User: How can a small protein grip a site that mixes exposed strand backbone, greasy side chains and charged groups, each needing a different partner? The target is recombination protein RecR from Candidatus Nomurabacteria.

Target sequence: MDSIEKLAEIFKEFPGIGERQARRFVYFLMFKNGEYANNLSKLILELKKSASQCKECFKFFLSEKTKNGLCEICGNPNADSSMLMIVEKDSDLESIQKSHVYHGKYFILGGLVPIVEKNTKSRVRISELQEKIKREEKNGLKEIILAFSISPQGDHTDTYVQIFVKNWA

Starting minibinder: QRRPGLQIIAIDVDPGGPLIAAAKDGRLFLALPDGSAIEVASKAEARRRAEEFPKDDPEAFERRREAARRVLQ

Reply: The starting design pairs its first strand with the target's, hydrogen-bonding to the backbone of K142, I144 and L146, while its loops and helices touch the surface around them. Every structure and outcome here comes from computational prediction, with nothing measured in a lab. All mutations are in the binder, and each candidate is compared with the baseline, the best design so far.

User: What about A to L at position 22 with K to A at position 43?

Reply: A22 grazes target Q162 and K166, while K43, in the first helix, rests on target I150 and forms a salt bridge with D158. The candidate ranks far worse and has no reliable pose. Losing the charge pair is a plausible cause, though leucine may contribute.

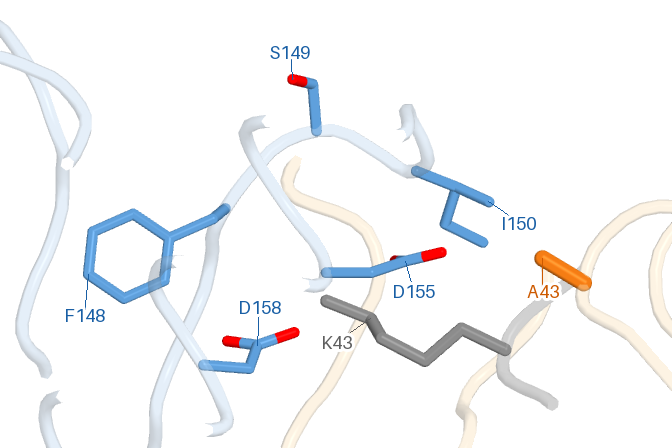
K to A at position 43 near target I150 and D158, with the old side chain gray, the new one orange and target residues blue. These views use one predicted model apiece and draw its polar contacts as dashes; a bond that most other predictions lack is treated as absent in the text.

User: And Q to R at position 7, D to S at position 12 and R to Q at position 69?

Reply: Strand residue Q7 bonds to the backbone of target K142 and I144, D12 touches I150, and R69, in the second helix, pairs with E143. The ranking is essentially unchanged. R7 keeps the backbone bonds and forms a salt bridge with target E143, Q69 hydrogen-bonds to that glutamate, and S12 still touches I150. One charge pair may simply replace another.

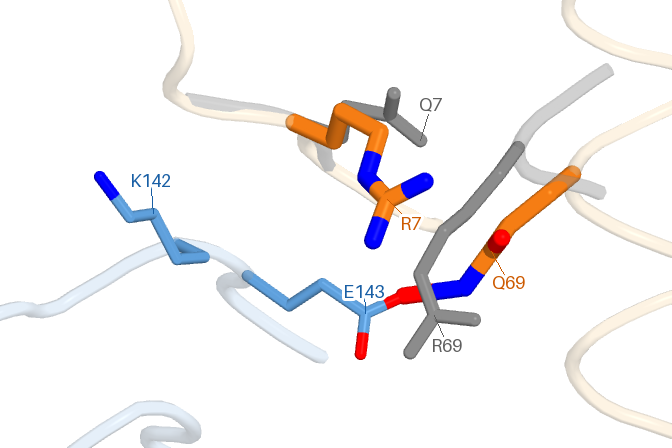
Q to R at position 7 and R to Q at position 69, with target K142 and E143.

User: How about Q to E at position 1, G to L at position 5 and R to E at position 69?

Reply: Q1 skims target W168 and A169, G5 skims K142, and R69 has its salt bridge with E143. The calculation disfavors this candidate and cannot place it confidently. Glutamate at 69 might repel target E143, but its effect is not isolated.

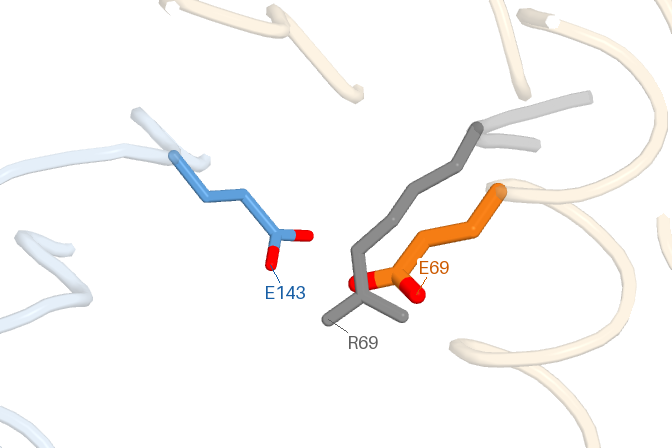
R to E at position 69, with target E143.

User: Suppose Q to R at position 7 comes with R to E at position 65?

Reply: Q7 pairs with the target strand, and helix residue R65 touches target M83 and forms a salt bridge with E143. Binding is predicted to be weaker, with no dependable pose. Since R7 was tolerated earlier, the charge reversal beside target E143 is the likelier cause.

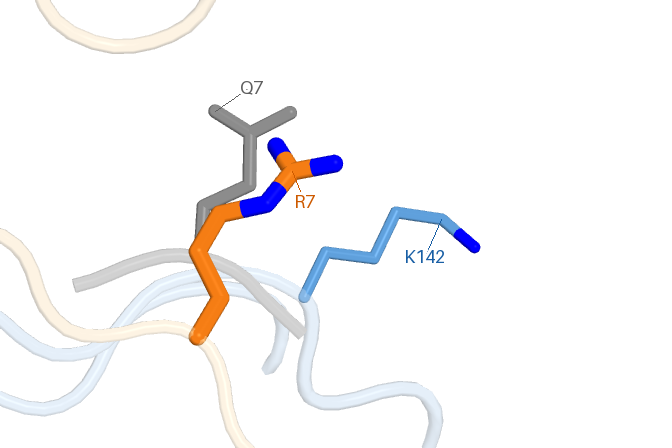
Q to R at position 7, overlaid on the baseline pose near target K142.

User: What of R to E at position 2, R to L at position 3 and K to Q at position 43?

Reply: R2 has no lasting contact, R3 touches target W168 and pairs with E137, and K43 pairs with D158. This ranks worse, and its placement is uncertain. Neither leucine nor glutamine can form a salt bridge, so either loss could matter.

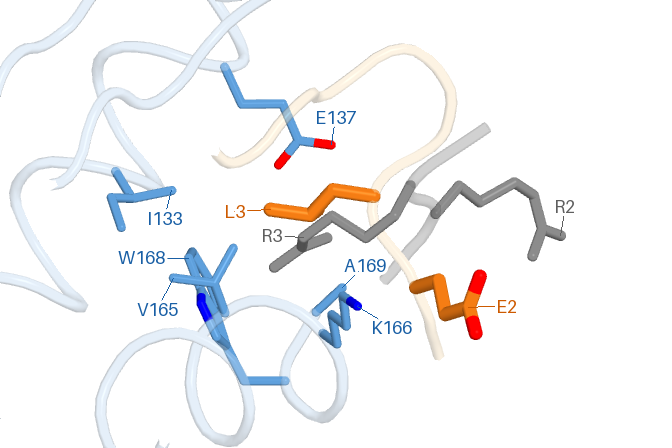
R to L at position 3 and R to E at position 2, near target E137 and W168.

User: Next, A to L at position 10 and D to S at position 57?

Reply: A10, on the pairing strand, only brushes target L146 and D158, and loop residue D57 makes no regular contact. The candidate is predicted to bind more tightly and becomes the baseline. L10 packs against target L146 and Q162, while S57 makes no stable contact and V13 loses target S149. Leucine probably fills space that alanine leaves empty, although the mutations are not tested separately.

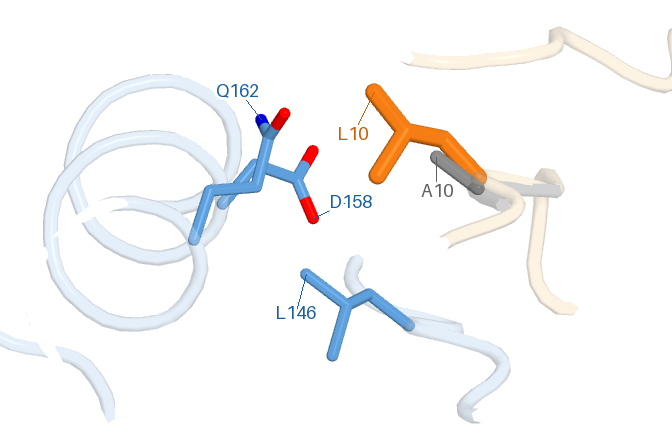
A to L at position 10, with target L146, D158 and Q162.

User: Then I to R at position 8, L to D at position 10 and I to L at position 11?

Reply: I8 lies against target L146, Q162, V165 and K166, and L10 against L146 and Q162. I11 covers target M85, I145 and A147 and bonds to the L146 backbone. The calculation strongly disfavors the candidate. The binder shifts: R8 pairs with target D155, D10 meets I150, L11 meets I96 and A147, and backbone bonds to K142 and I144 disappear. Charges probably suit this greasy patch poorly, despite the new salt bridge.

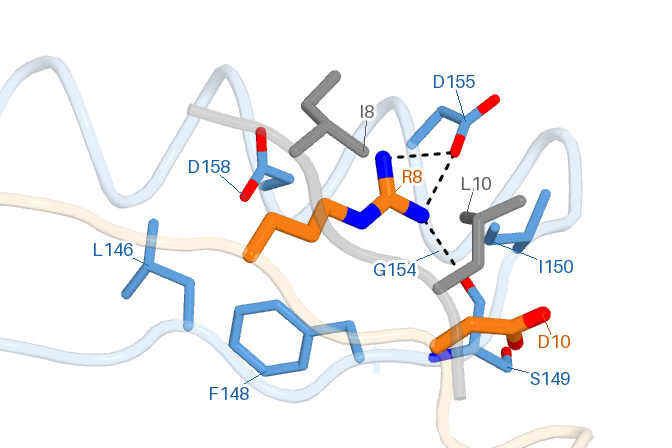
I to R at position 8 and L to D at position 10, superimposed near target L146, I150 and D155.

User: What happens with Q to E at position 1, A to T at position 22 and K to I at position 43?

Reply: Q1 has no steady partner here, and A22 grazes target Q162. K43 touches target I150, pairs with D158 and hydrogen-bonds to the F148 backbone. The candidate ranks far worse. I43 only skims target I150 and D155, E1 skims K166 through W168, and T22 holds no contact. Isoleucine cannot make lysine's polar bonds, which may explain the drop.

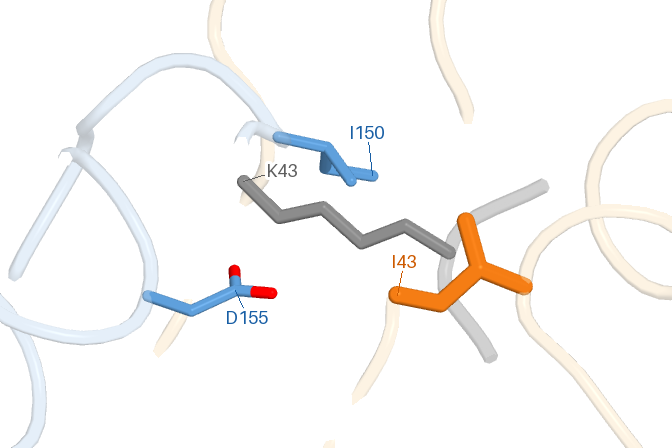
K to I at position 43, superimposed near target I150 and D155.

User: And Q to R at position 7, P to N at position 15 and K to S at position 43?

Reply: Q7 bonds to the target strand, loop residue P15 touches target V101, and K43 links F148 and D158. The mutations are predicted to diminish binding. In a shifted pose, R7 pairs with target E143 but lacks the K142 backbone bond, N15 loses contact, and S43 keeps only I150. Serine is uncharged and likely too short to replace lysine, and losing proline may loosen the loop.

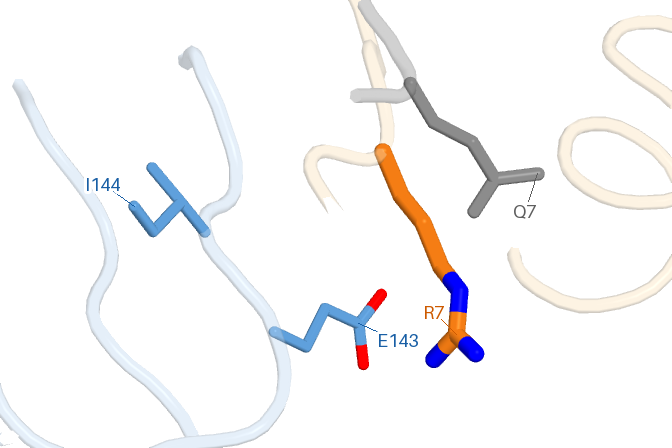
Q to R at position 7, superimposed near target E143 and I144.

User: How about Q to R at position 7, A to P at position 23 and G to L at position 35?

Reply: Q7 bonds to the backbone of target K142 and I144, the A23 backbone bonds to target K166, and G35, in the third strand, has no steady contact. This ranks far better and becomes the baseline. R7 and P23 keep those bonds, R7 also lies against target E143, and L35 remains off the interface. Binder I9 gains target I145 and K24 gains K166, while R69 loses its salt bridge. Proline may stiffen its loop, but the contacts do not clearly explain so large a gain.

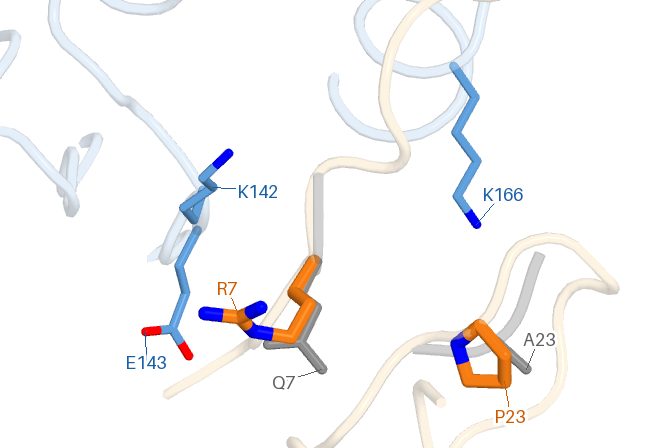
Q to R at position 7 and A to P at position 23, with target K142, E143 and K166.

User: What about L to F at position 6 with K to V at position 43?

Reply: L6, just before the strand, touches target L141 and K142, while K43 engages F148, I150 and D158. Predicted binding is much weaker, and no trustworthy pose emerges. Valine lacks lysine's charge and reach, and the aromatic ring may also fit poorly.

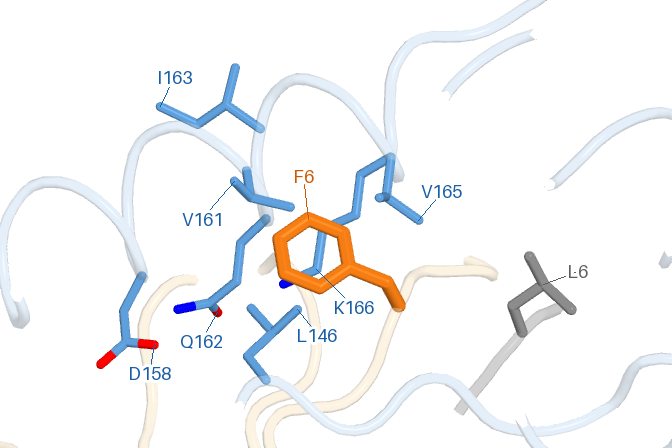
L to F at position 6, overlaid on the baseline pose with target L146, Q162 and V165.

User: Consider R to E at position 7, D to S at position 12 and V to L at position 13.

Reply: R7 pairs with the target strand and touches E143, D12 touches I150, and loop residue V13 meets D92, F148 and S149. The candidate is heavily disfavored by the calculation. E7 loses the bond to target I144, S12 bonds to the L146 backbone, L13 moves to I150, and K43 loses its F148 bond. The strand seems to slip, perhaps because target E143 repels E7 or leucine crowds the loop.

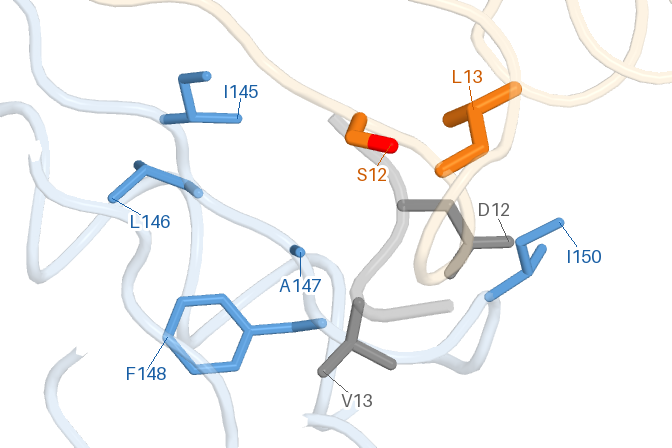
V to L at position 13 and D to S at position 12, superimposed near target L146, F148 and I150.

User: And R to L at position 7 with I to L at position 9?

Reply: Both old residues bond to the target's backbone and touch E143, and I9 also touches I145. The candidate ranks worse. The backbone bonds survive, but L9 loses target E143 and L10 loses D158, while R69 regains its salt bridge. Leucine lacks arginine's charge and favors strands less than isoleucine does, and either could count.

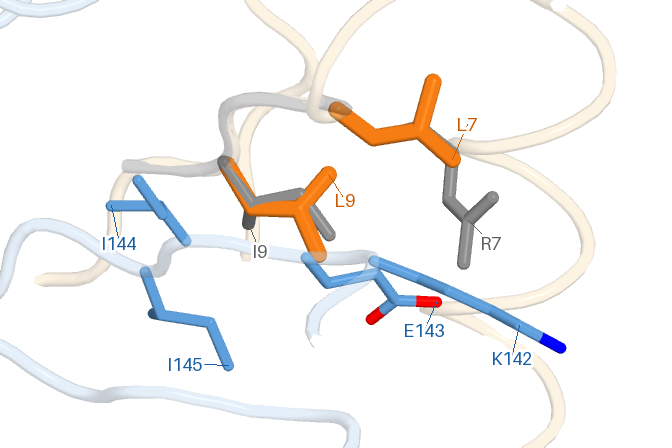
I to L at position 9 and R to L at position 7, with target K142 through I145.

User: What of R to Q at position 7 with K to V at position 43?

Reply: R7 lies along target K142 through I144, and K43 bonds to F148 and D158. The ranking is far worse, with no convincing pose. Earlier baselines dock well with Q7, so suspicion falls mainly on the lost lysine.

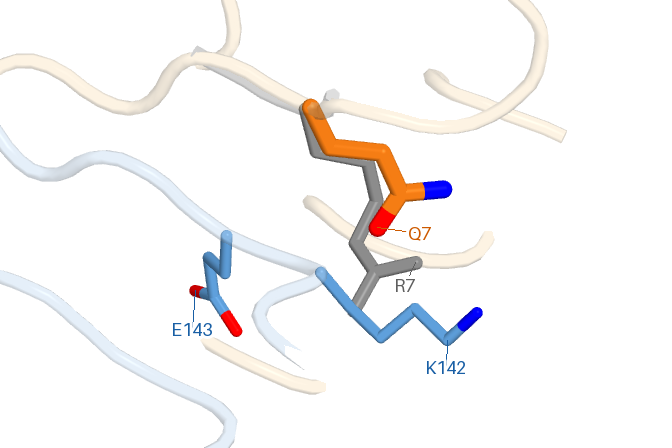
R to Q at position 7, with target K142 and E143.

User: How about I to V at position 11, P to S at position 23 and R to N at position 65?

Reply: I11 covers target M85, I145 and A147, the P23 backbone bonds to K166, and R65 touches M83 and pairs with E143. The calculation strongly disfavors this, leaving the pose unresolved. Reduced greasy contact, a looser loop and a missing salt bridge could each contribute.

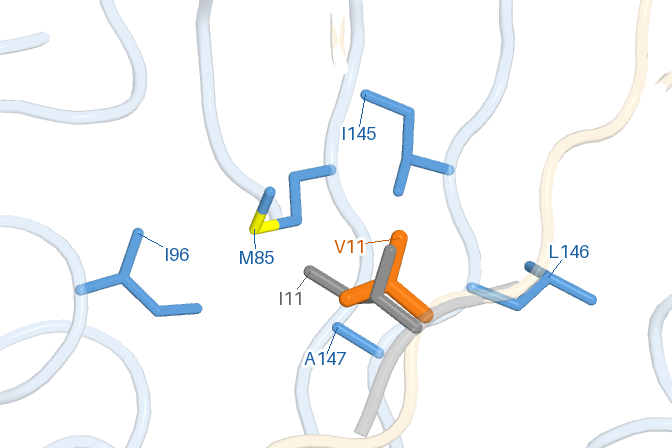
I to V at position 11, with target M85, I145 and A147.

User: Then L to I at position 6, D to S at position 12 and V to P at position 13?

Reply: L6 touches target L141 and K142, D12 touches I150, and V13 touches D92, F148 and S149. The mutations are predicted to boost binding, giving a new baseline. I6 extends its packing to target E143 and I144, S12 keeps I150, and P13 keeps D92 and F148. Isoleucine may seat the strand's start better and proline may steady the loop, though neither is isolated.

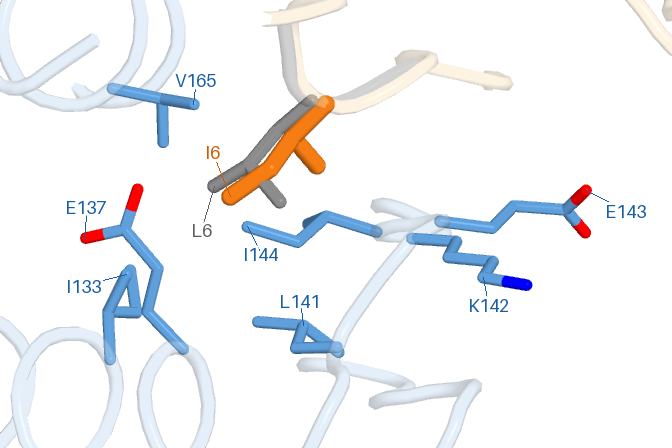
L to I at position 6, with target L141 through I144.

User: And P to T at position 15, K to V at position 43 and A to L at position 44?

Reply: P15 rests on target S99, K43 engages F148, I150 and D158, and A44 grazes I150. The candidate ranks far worse and cannot be docked with confidence. The missing lysine is again a plausible cause, possibly alongside crowding from L44 or a looser loop.

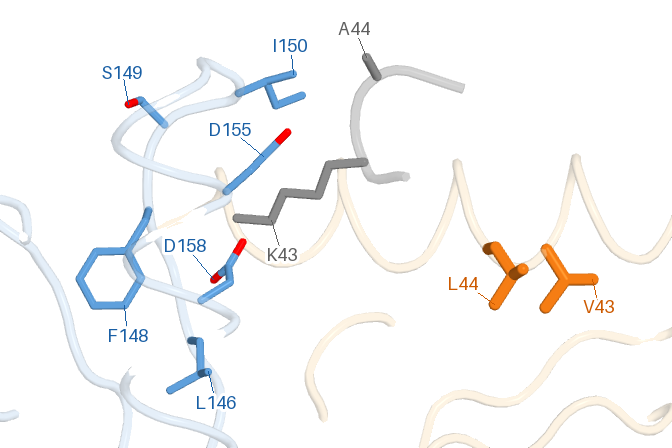
K to V at position 43 and A to L at position 44, overlaid on the baseline pose near target F148, I150 and D158.

User: Which design comes out best, and what does this target want?

Reply: The best carries I6, R7, L10, S12, P13, P23, L35 and S57. It ranks far better than the start and has a confidently predicted interface.

Final sequence: QRRPGIRIILISPDPGGPLIAAPKDGRLFLALPDLSAIEVASKAEARRRAEEFPKDSPEAFERRREAARRVLQ

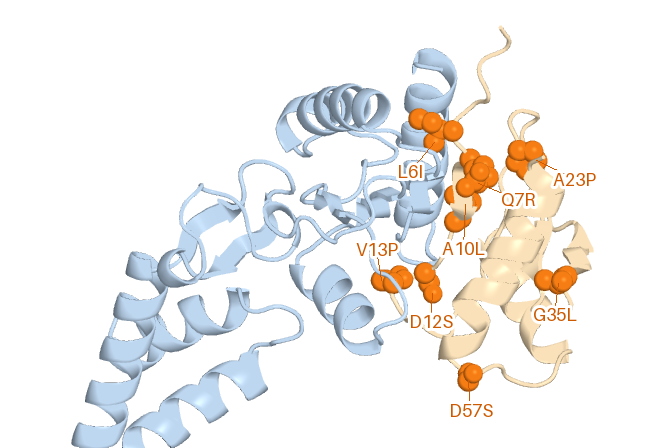
The final complex, with the target pale blue, the binder pale orange and side chains that differ from the start as orange spheres.

The predictions favor a binder strand that pairs with the backbone of target K142, I144 and L146. Its side chains are mostly greasy: I8 and L10 against target L146, I9 and I11 against I145, and I6 near L141. Prolines at binder positions 13, 15 and 23 appear to suit the loops.

Around that core, the predictions favor positive binder residues facing target acids: R7 and R65 at E143, R3 at E137 and especially K43 at D158. Every candidate lacking K43 ranks worse, though each carries other mutations too, whereas the R69 salt bridge appears dispensable. The calculations argue against replacing K43, placing acids near target E143, or putting charges at binder positions 8 and 10.